Researcher: The target is a DNA-binding transcriptional regulator of the ArsR family, from Alphaproteobacteria.

Target sequence: MTTTSPNARALAALGHDARLSIFRLLVKAGDDGLRVSDIGEHLGLAPSTLAHHLSTLVDAGLVLQDKQGREVFNRVDFPAMRALVGFLTSECCAGVSVLRAEDAA

Starting binder: DNLSDDETAGLVSLGKDFIKIPEALRELMEAQGIKVSDKEFRQILKAHGEFVKRNADPDDPDLPVVEAFLAAQ

Predicted complex (target, then binder):
């Protein structure tokens, strides 16, 4: 028996249309992140749906929540993102042709 | 190289999203400083599409979208 790995949790969290959209927006926002209300306005998501999706992204280690005053800001955990992108571009799935040729490509 | 079942399922799910929204993958790569030519990017997307095709449930409702994408490449 096995527990879900960090890679598997991250992949599952982003393998959902709404959560991928949320994550893309937060990546663009950078280190400053975005309030829950900003995300909801931009993406047209109901607050309860958004709260659920953000919780999933936080539990997956992809999003950090930081309280600044009375507001909660959501931002990408960039070290976690770096690991995920490395996995996505490695030999596990997409690294066959493109990544094997670091000096030939 | 040795993917767990959970990692494979996650890559299938996410790969389908990248096929539907290719710019999403490119944005994530660029945020990490990875810039590739349009040709290289198509090759990466194609690899994800092929992974989905090989590993998705045959009844997956998104499989036709992935197959259409691959045929257009």
């Amino acid at each position: 028996m096995t527990t879900t790995s960090p890679n598997a949790r991250a992949l599952a969290a982003l393998g959902h249309d709404a959560r991928l959209s949320i994550f893309r927006l937060l990546v663009k926002a950078g280190d400053d992140g975005l309030r829950v209300s900003d995300i909801g306005e931009h993406l047209g998501l109901a607050p309860s749906t958004l709260a659920h999706h953000l919780s999933t992204l936080v539990d997956a280690g992809l999003v950090l929540q930081d309280k600044q005053g009375r507001e909660v800001f959501n931002r990408v955990d960039f070290p976690a993102m770096r690991a995920l992108v490395g996995f996505l571009t490695s030999e596990c799935c997409a690294g066959v042709s493109v990544l094997r040729a670091e000096d030939a490509a | 190289d040795n993917l767990s079942d959970d990692e494979t399922a996650g890559l299938v799910s996410l790969g389908k999203d990248f096929i539907k929204i290719p710019e999403a993958l490119r944005e994530l790569m660029e945020a990490q400083g990875i810039k590739v030519s349009d040709k290289e990017f198509r090759q990466i997307l194609k690899a994800h599409g092929e992974f989905v095709k090989r590993n998705a449930d045959p009844d997956d409702p998104d499989l036709p979208v992935v197959e259409a994408f691959l045929a257009a490449q």

Modeller: All structures and outcomes here are computed, and none has been confirmed by experiment.

Researcher: What does A24D do? The binder's Ala24, in helix 2, rests against the target's Arg24.

Modeller: Computed binding goes down, so the start remains the running best. Asp24 forms a salt bridge with that arginine, but the binder's Gln32 loses its hydrogen bond to the target's Arg82. These contacts don't clearly explain the loss.

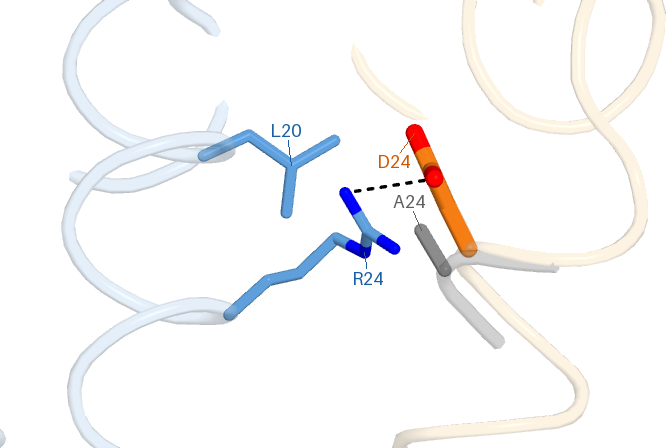
A24D beside the target's Leu20 and Arg24, with the old side chain gray, the new one orange and target residues blue. Here and below, any dashes link polar atoms that lie close in one sampled model; a bond that most other predictions lack is treated as absent in the text.

Researcher: And Q32A? In helix 2, Gln32 lies against the target's Met81, Arg82 and Val85 and hydrogen-bonds to Arg82.

Modeller: That is a predicted gain, and it becomes the running best. Alanine keeps those neighbours without the hydrogen bond. The binder's Ile34 and Ile44 now reach the target's Val85 and Thr89 respectively, though its Leu14 and Leu28 lose some packing. A small nonpolar side chain probably fits this largely greasy patch better.

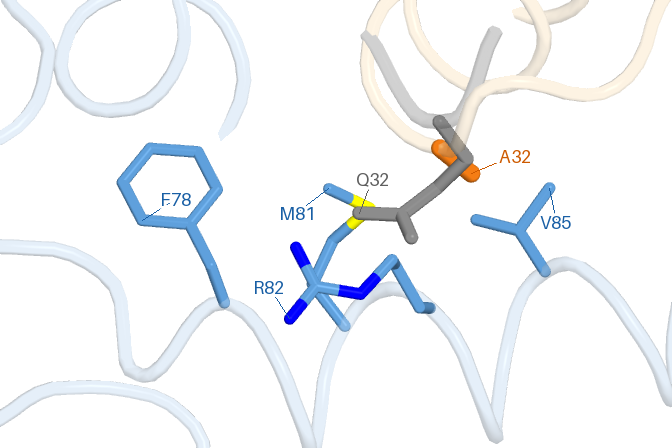
Q32A with the target's Phe78, Met81, Arg82 and Val85.

Researcher: What about I34R, at the loop residue now touching the target's Val85?

Modeller: It is predicted to be neutral and isn't kept. Arginine trades that packing for a hydrogen bond to the target's Thr89, perhaps an even exchange.

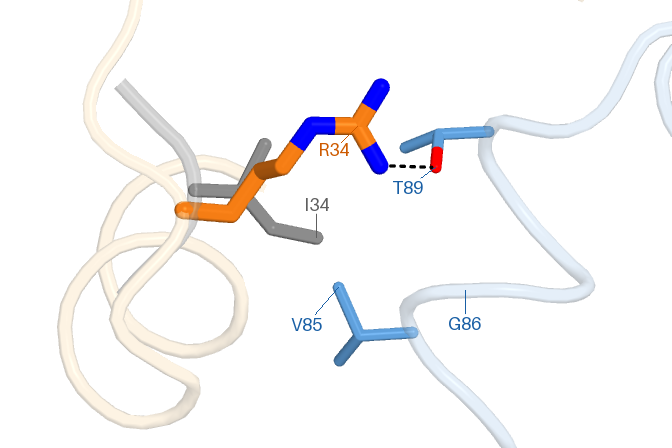
I34R with the target's Val85, Gly86 and Thr89.

Researcher: Gly10, in helix 1, only grazes the target's Leu11 and Gly15. How does G10W fare?

Modeller: It scores below the running best, so glycine stays. Tryptophan lies against the target's Ala8, Leu11 and Ala12, but its bulky ring may keep helix 1 from seating comfortably. More contact need not mean a better fit.

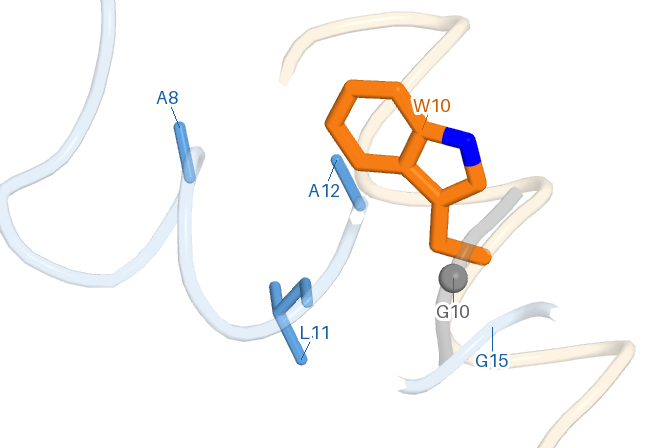
G10W with the target's Ala8, Leu11, Ala12 and Gly15.

Researcher: Take A24V/A47N. Ala24 touches the target's Arg24, while Ala47, in helix 3, brushes the target's Cys93, Ala94 and Val96.

Modeller: Computed binding hardly moves, and neither change is carried forward. Val24 touches the target's Leu20 as well as Arg24, and Asn47 settles against its Cys93. The separate effects can't be told apart.

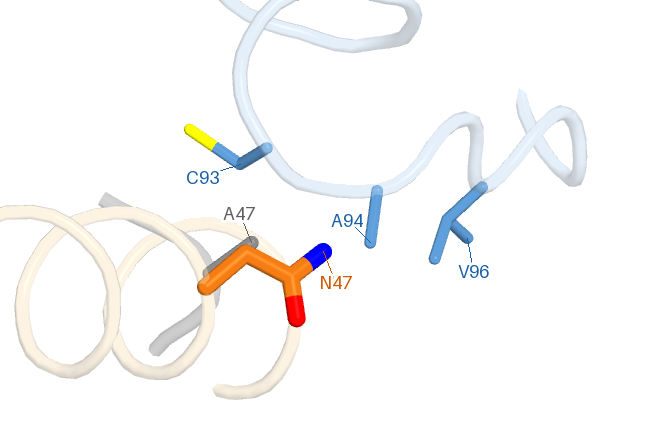
A47N with the target's Cys93, Ala94 and Val96.

Researcher: What happens with A31V? Ala31, in helix 2, is just within reach of the target's Val27 and Met81.

Modeller: This mutant scores about level with the running best and is set aside. Valine packs against both residues and the target's Phe78, so there seems to be room for it, but little reward.

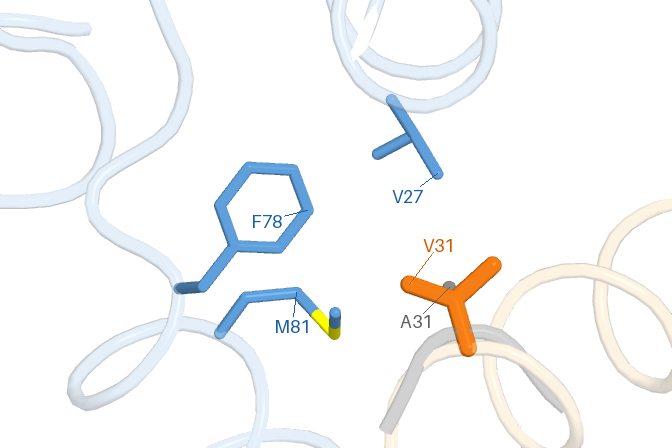
A31V with the target's Val27, Phe78 and Met81.

Researcher: The binder's Leu11, in helix 1, sits among the target's Leu11, Phe87 and Cys92. What does L11E do?

Modeller: It brings a large predicted loss, and leucine stays. The binder can no longer be placed reliably, so there are no new contacts to describe. The likely cause is the cost of stripping water from a charged carboxylate to put it among hydrophobic side chains.

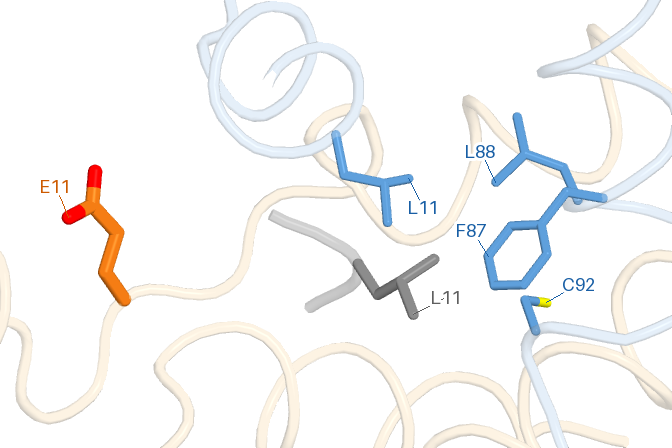
L11E laid onto the earlier design's pose, with the target's Leu11, Phe87, Leu88 and Cys92.

Researcher: And F51L/R54L? Neither helix 3 residue keeps a consistent contact with the target.

Modeller: The pair is predicted to be neutral and is dropped. Leu51 only skims the target's Cys93 and Leu54 finds no partner, which suggests both lie outside the main interface.

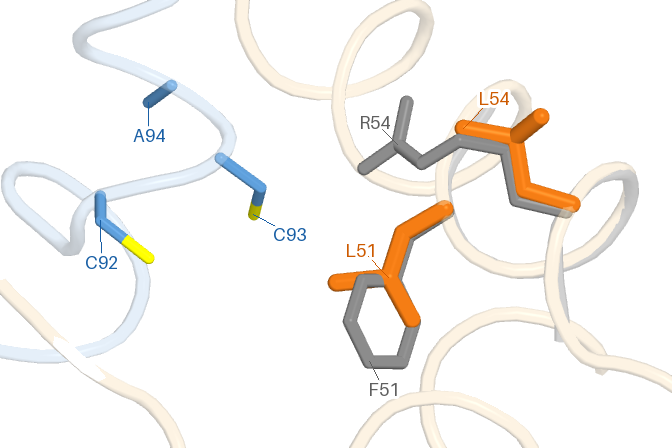
F51L/R54L with the target's Cys92, Cys93 and Ala94.

Researcher: How about A32D, where the binder's alanine meets the target's Met81, Arg82 and Val85?

Modeller: Computed binding goes down sharply, so Ala32 is retained. Aspartate makes a salt bridge with Arg82, but the binder shifts, and its Glu7, Ile34 and Ile44 lose their packing against the target's Leu11, Val85 and Thr89 respectively. Since alanine also outranks glutamine, a snug nonpolar fit appears to matter more here than a polar bond to the arginine.

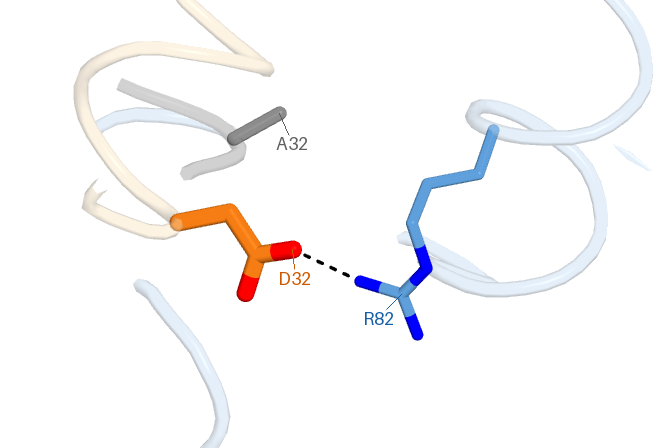
A32D with the target's Arg82, the old binder laid onto the new pose.

Researcher: What of D1S/I21D? Asp1, at the binder's tip, has no stable partner, and Ile21, in the loop after helix 1, lightly touches the target's Arg24.

Modeller: Together they are predicted to be beneficial, and both enter the running best. Asp21 forms a salt bridge with Arg24, while Ser1 remains unengaged. The new charge pair is the likelier cause, although neither change is tested alone.

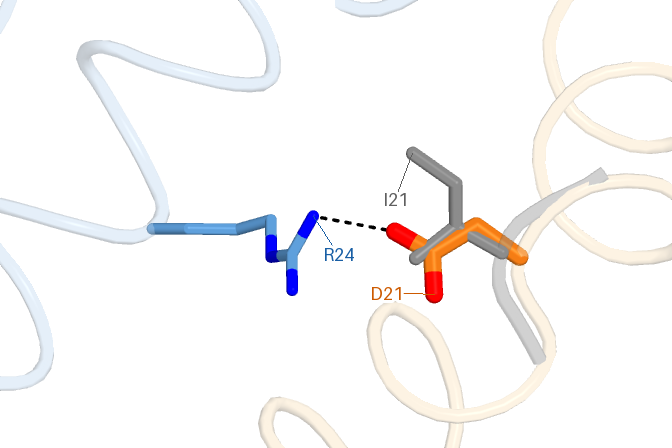
I21D with the target's Arg24.

Researcher: Glu23, in helix 2, also has a glancing contact with the target's Arg24. What does E23D give?

Modeller: No appreciable predicted change, so Glu23 stays. The shorter acid still just grazes the arginine, and the binder's His48 loses its packing against the target's Cys92 at no evident cost.

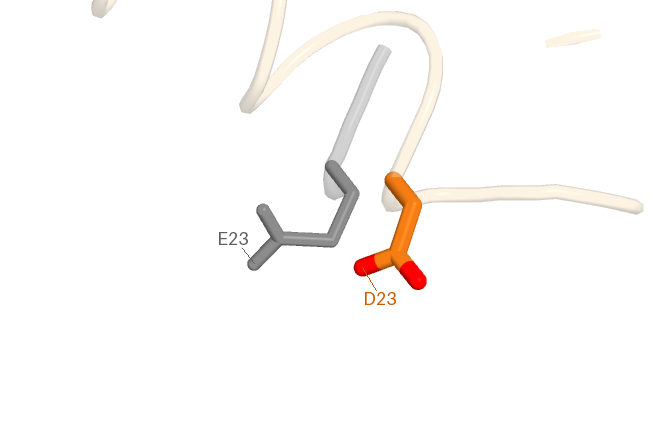
E23D, with no target residue close enough to be drawn.

Researcher: And R54P, at the helix 3 arginine that has no regular target contact?

Modeller: It scores on a par with the running best and isn't adopted. Proline finds no partner either. It tends to disrupt helices, but any distortion here may be too remote from the interface to matter.

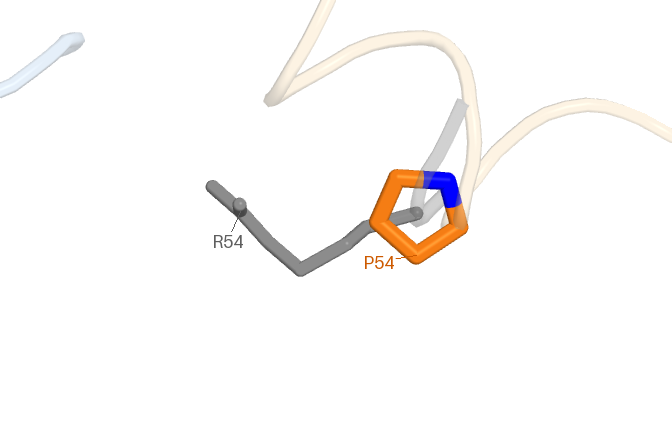
R54P, the old binder laid onto the new pose, with no target residue near enough to show.

Researcher: The binder's Asp17, in helix 1, touches the target's Leu20 and lies near the target's own Asp17. How does D17L compare?

Modeller: Computed binding goes up, making this the running best. Leucine packs against the target's Gly15, His16, Asp17 and Leu20. The binder's Leu14 gains contact with the target's Leu88, while the binder's Ser13 loses a hydrogen bond to the Gly15 backbone. Relief of repulsion between the acids and broader packing probably both contribute.

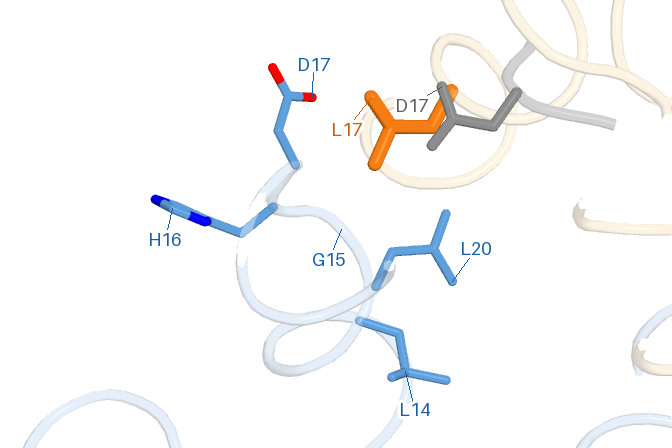
D17L with the target's Leu14, Gly15, His16, Asp17 and Leu20.

Researcher: What about E40P? Glu40, in helix 3, has a salt bridge with the target's Arg100.

Modeller: The prediction is neutral, and the change is left out. Proline makes no lasting target contact. The binder's Val36 and Ile44 pick up the target's Leu99 and Val96 as Ile34 leaves the target's Val85, so rearranged packing may offset the missing bridge.

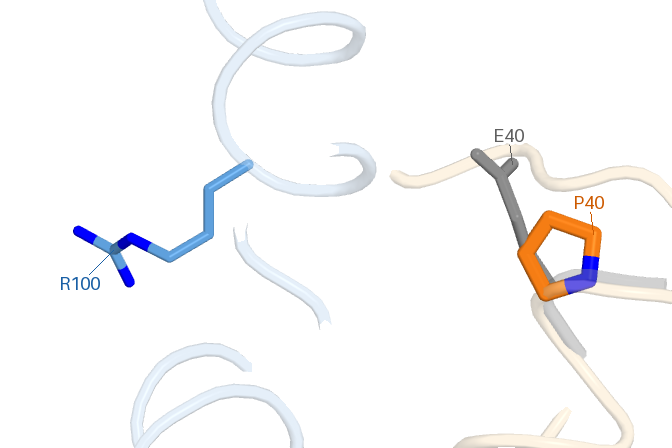
E40P with the target's Arg100.

Researcher: And Q43R, at a helix 3 glutamine with no settled target contact?

Modeller: Computed binding holds about steady, so Gln43 remains. Arginine merely brushes the target's Leu99, probably too lightly to count.

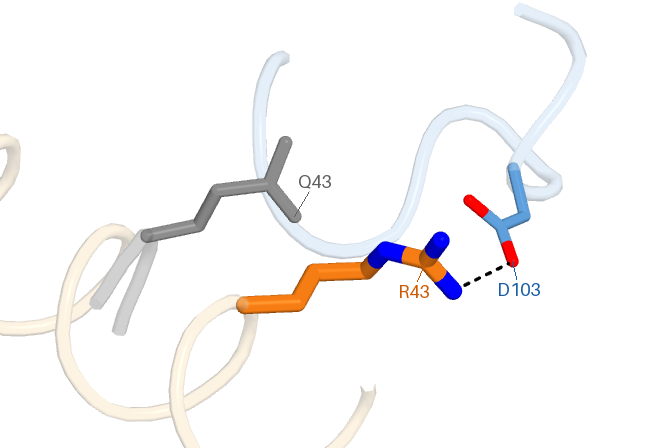
Q43R with the target's Asp103.

Researcher: How does E40H fare, replacing the glutamate paired with the target's Arg100?

Modeller: It is predicted to be neutral and isn't kept. Histidine holds no target residue, and the binder's Ala47 slips off the target's Cys93. With both proline and histidine tolerated, that salt bridge seems to contribute little.

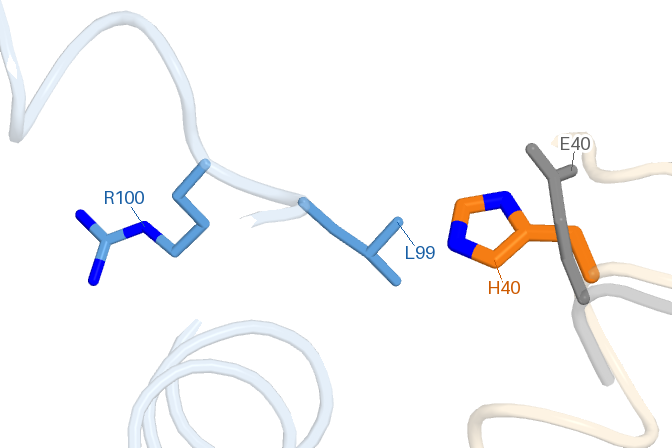
E40H with the target's Leu99 and Arg100.

Researcher: What does R54M do at the binder's unengaged Arg54?

Modeller: This mutant roughly ties with the running best, which stands. Methionine has no persistent target contact, like the other residues tried here, so the interface appears indifferent to this position.

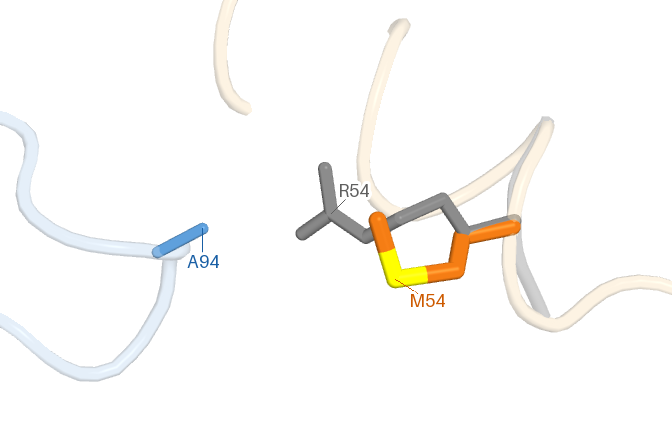
R54M with the target's Ala94.

Researcher: And V36K? Val36, in the loop before helix 3, has no firm target contact in the running best.

Modeller: There is neither a clear predicted gain nor a loss, and valine stays. Lysine finds no partner. Elsewhere, the binder's Phe51 meets the target's Cys93 and the binder's Met29 leaves the target's Val85, apparently to little net effect.

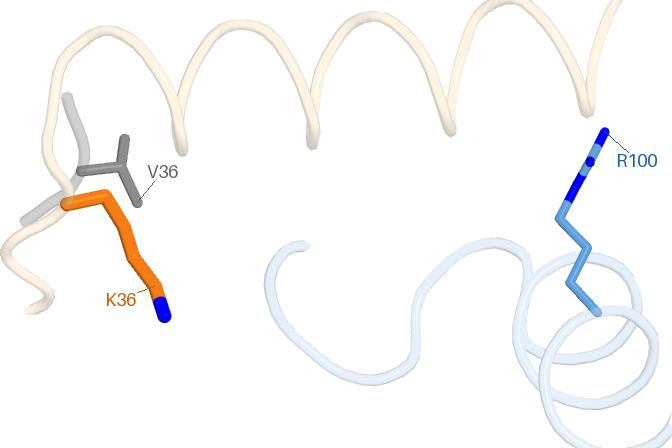
V36K with the target's Arg100.

Researcher: Which design ranks highest overall?

Modeller: The one carrying D1S/D17L/I21D/Q32A. It scores far above the start, and its interface is predicted with confidence.

Its sequence: SNLSDDETAGLVSLGKLFIKDPEALRELMEAAGIKVSDKEFRQILKAHGEFVKRNADPDDPDLPVVEAFLAAQ

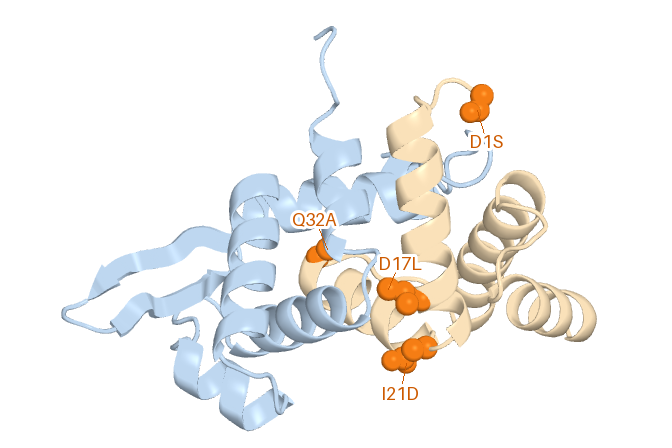
The whole final complex, with the target pale blue, the binder pale orange and side chains that differ from the start as orange spheres.

Researcher: So what does this target want from a binder?

Modeller: The predictions favor a hydrophobic face on helix 1. The binder's Leu11 sits against the target's Leu11, Phe87 and Cys92, and the binder's Leu17 covers the target's Gly15 to Asp17 and Leu20. The binder's Leu14 and Phe18 pack against the target's Leu88, whose backbone hydrogen-bonds to His48 of helix 3, though those binder positions are not varied.

In helix 2, the predictions favor a small nonpolar residue at position 32, facing the target's Met81, Arg82 and Val85. Acidic side chains at binder positions 21 and 27 pair with the target's Arg24, with Glu27 also reaching its Lys28. Support for Asp21 comes from a double mutant, and for Glu27 from the modelled contacts alone.

The things to avoid are acids at binder positions 11, 17, 24 and 32, and tryptophan's bulk at position 10. A salt bridge alone is no reason to keep a change, since those at 24 and 32 come with predicted losses. The changes tried in helix 3 and the loop before it leave computed binding much the same, so the fit of helices 1 and 2 and their connecting loop deserves the most care.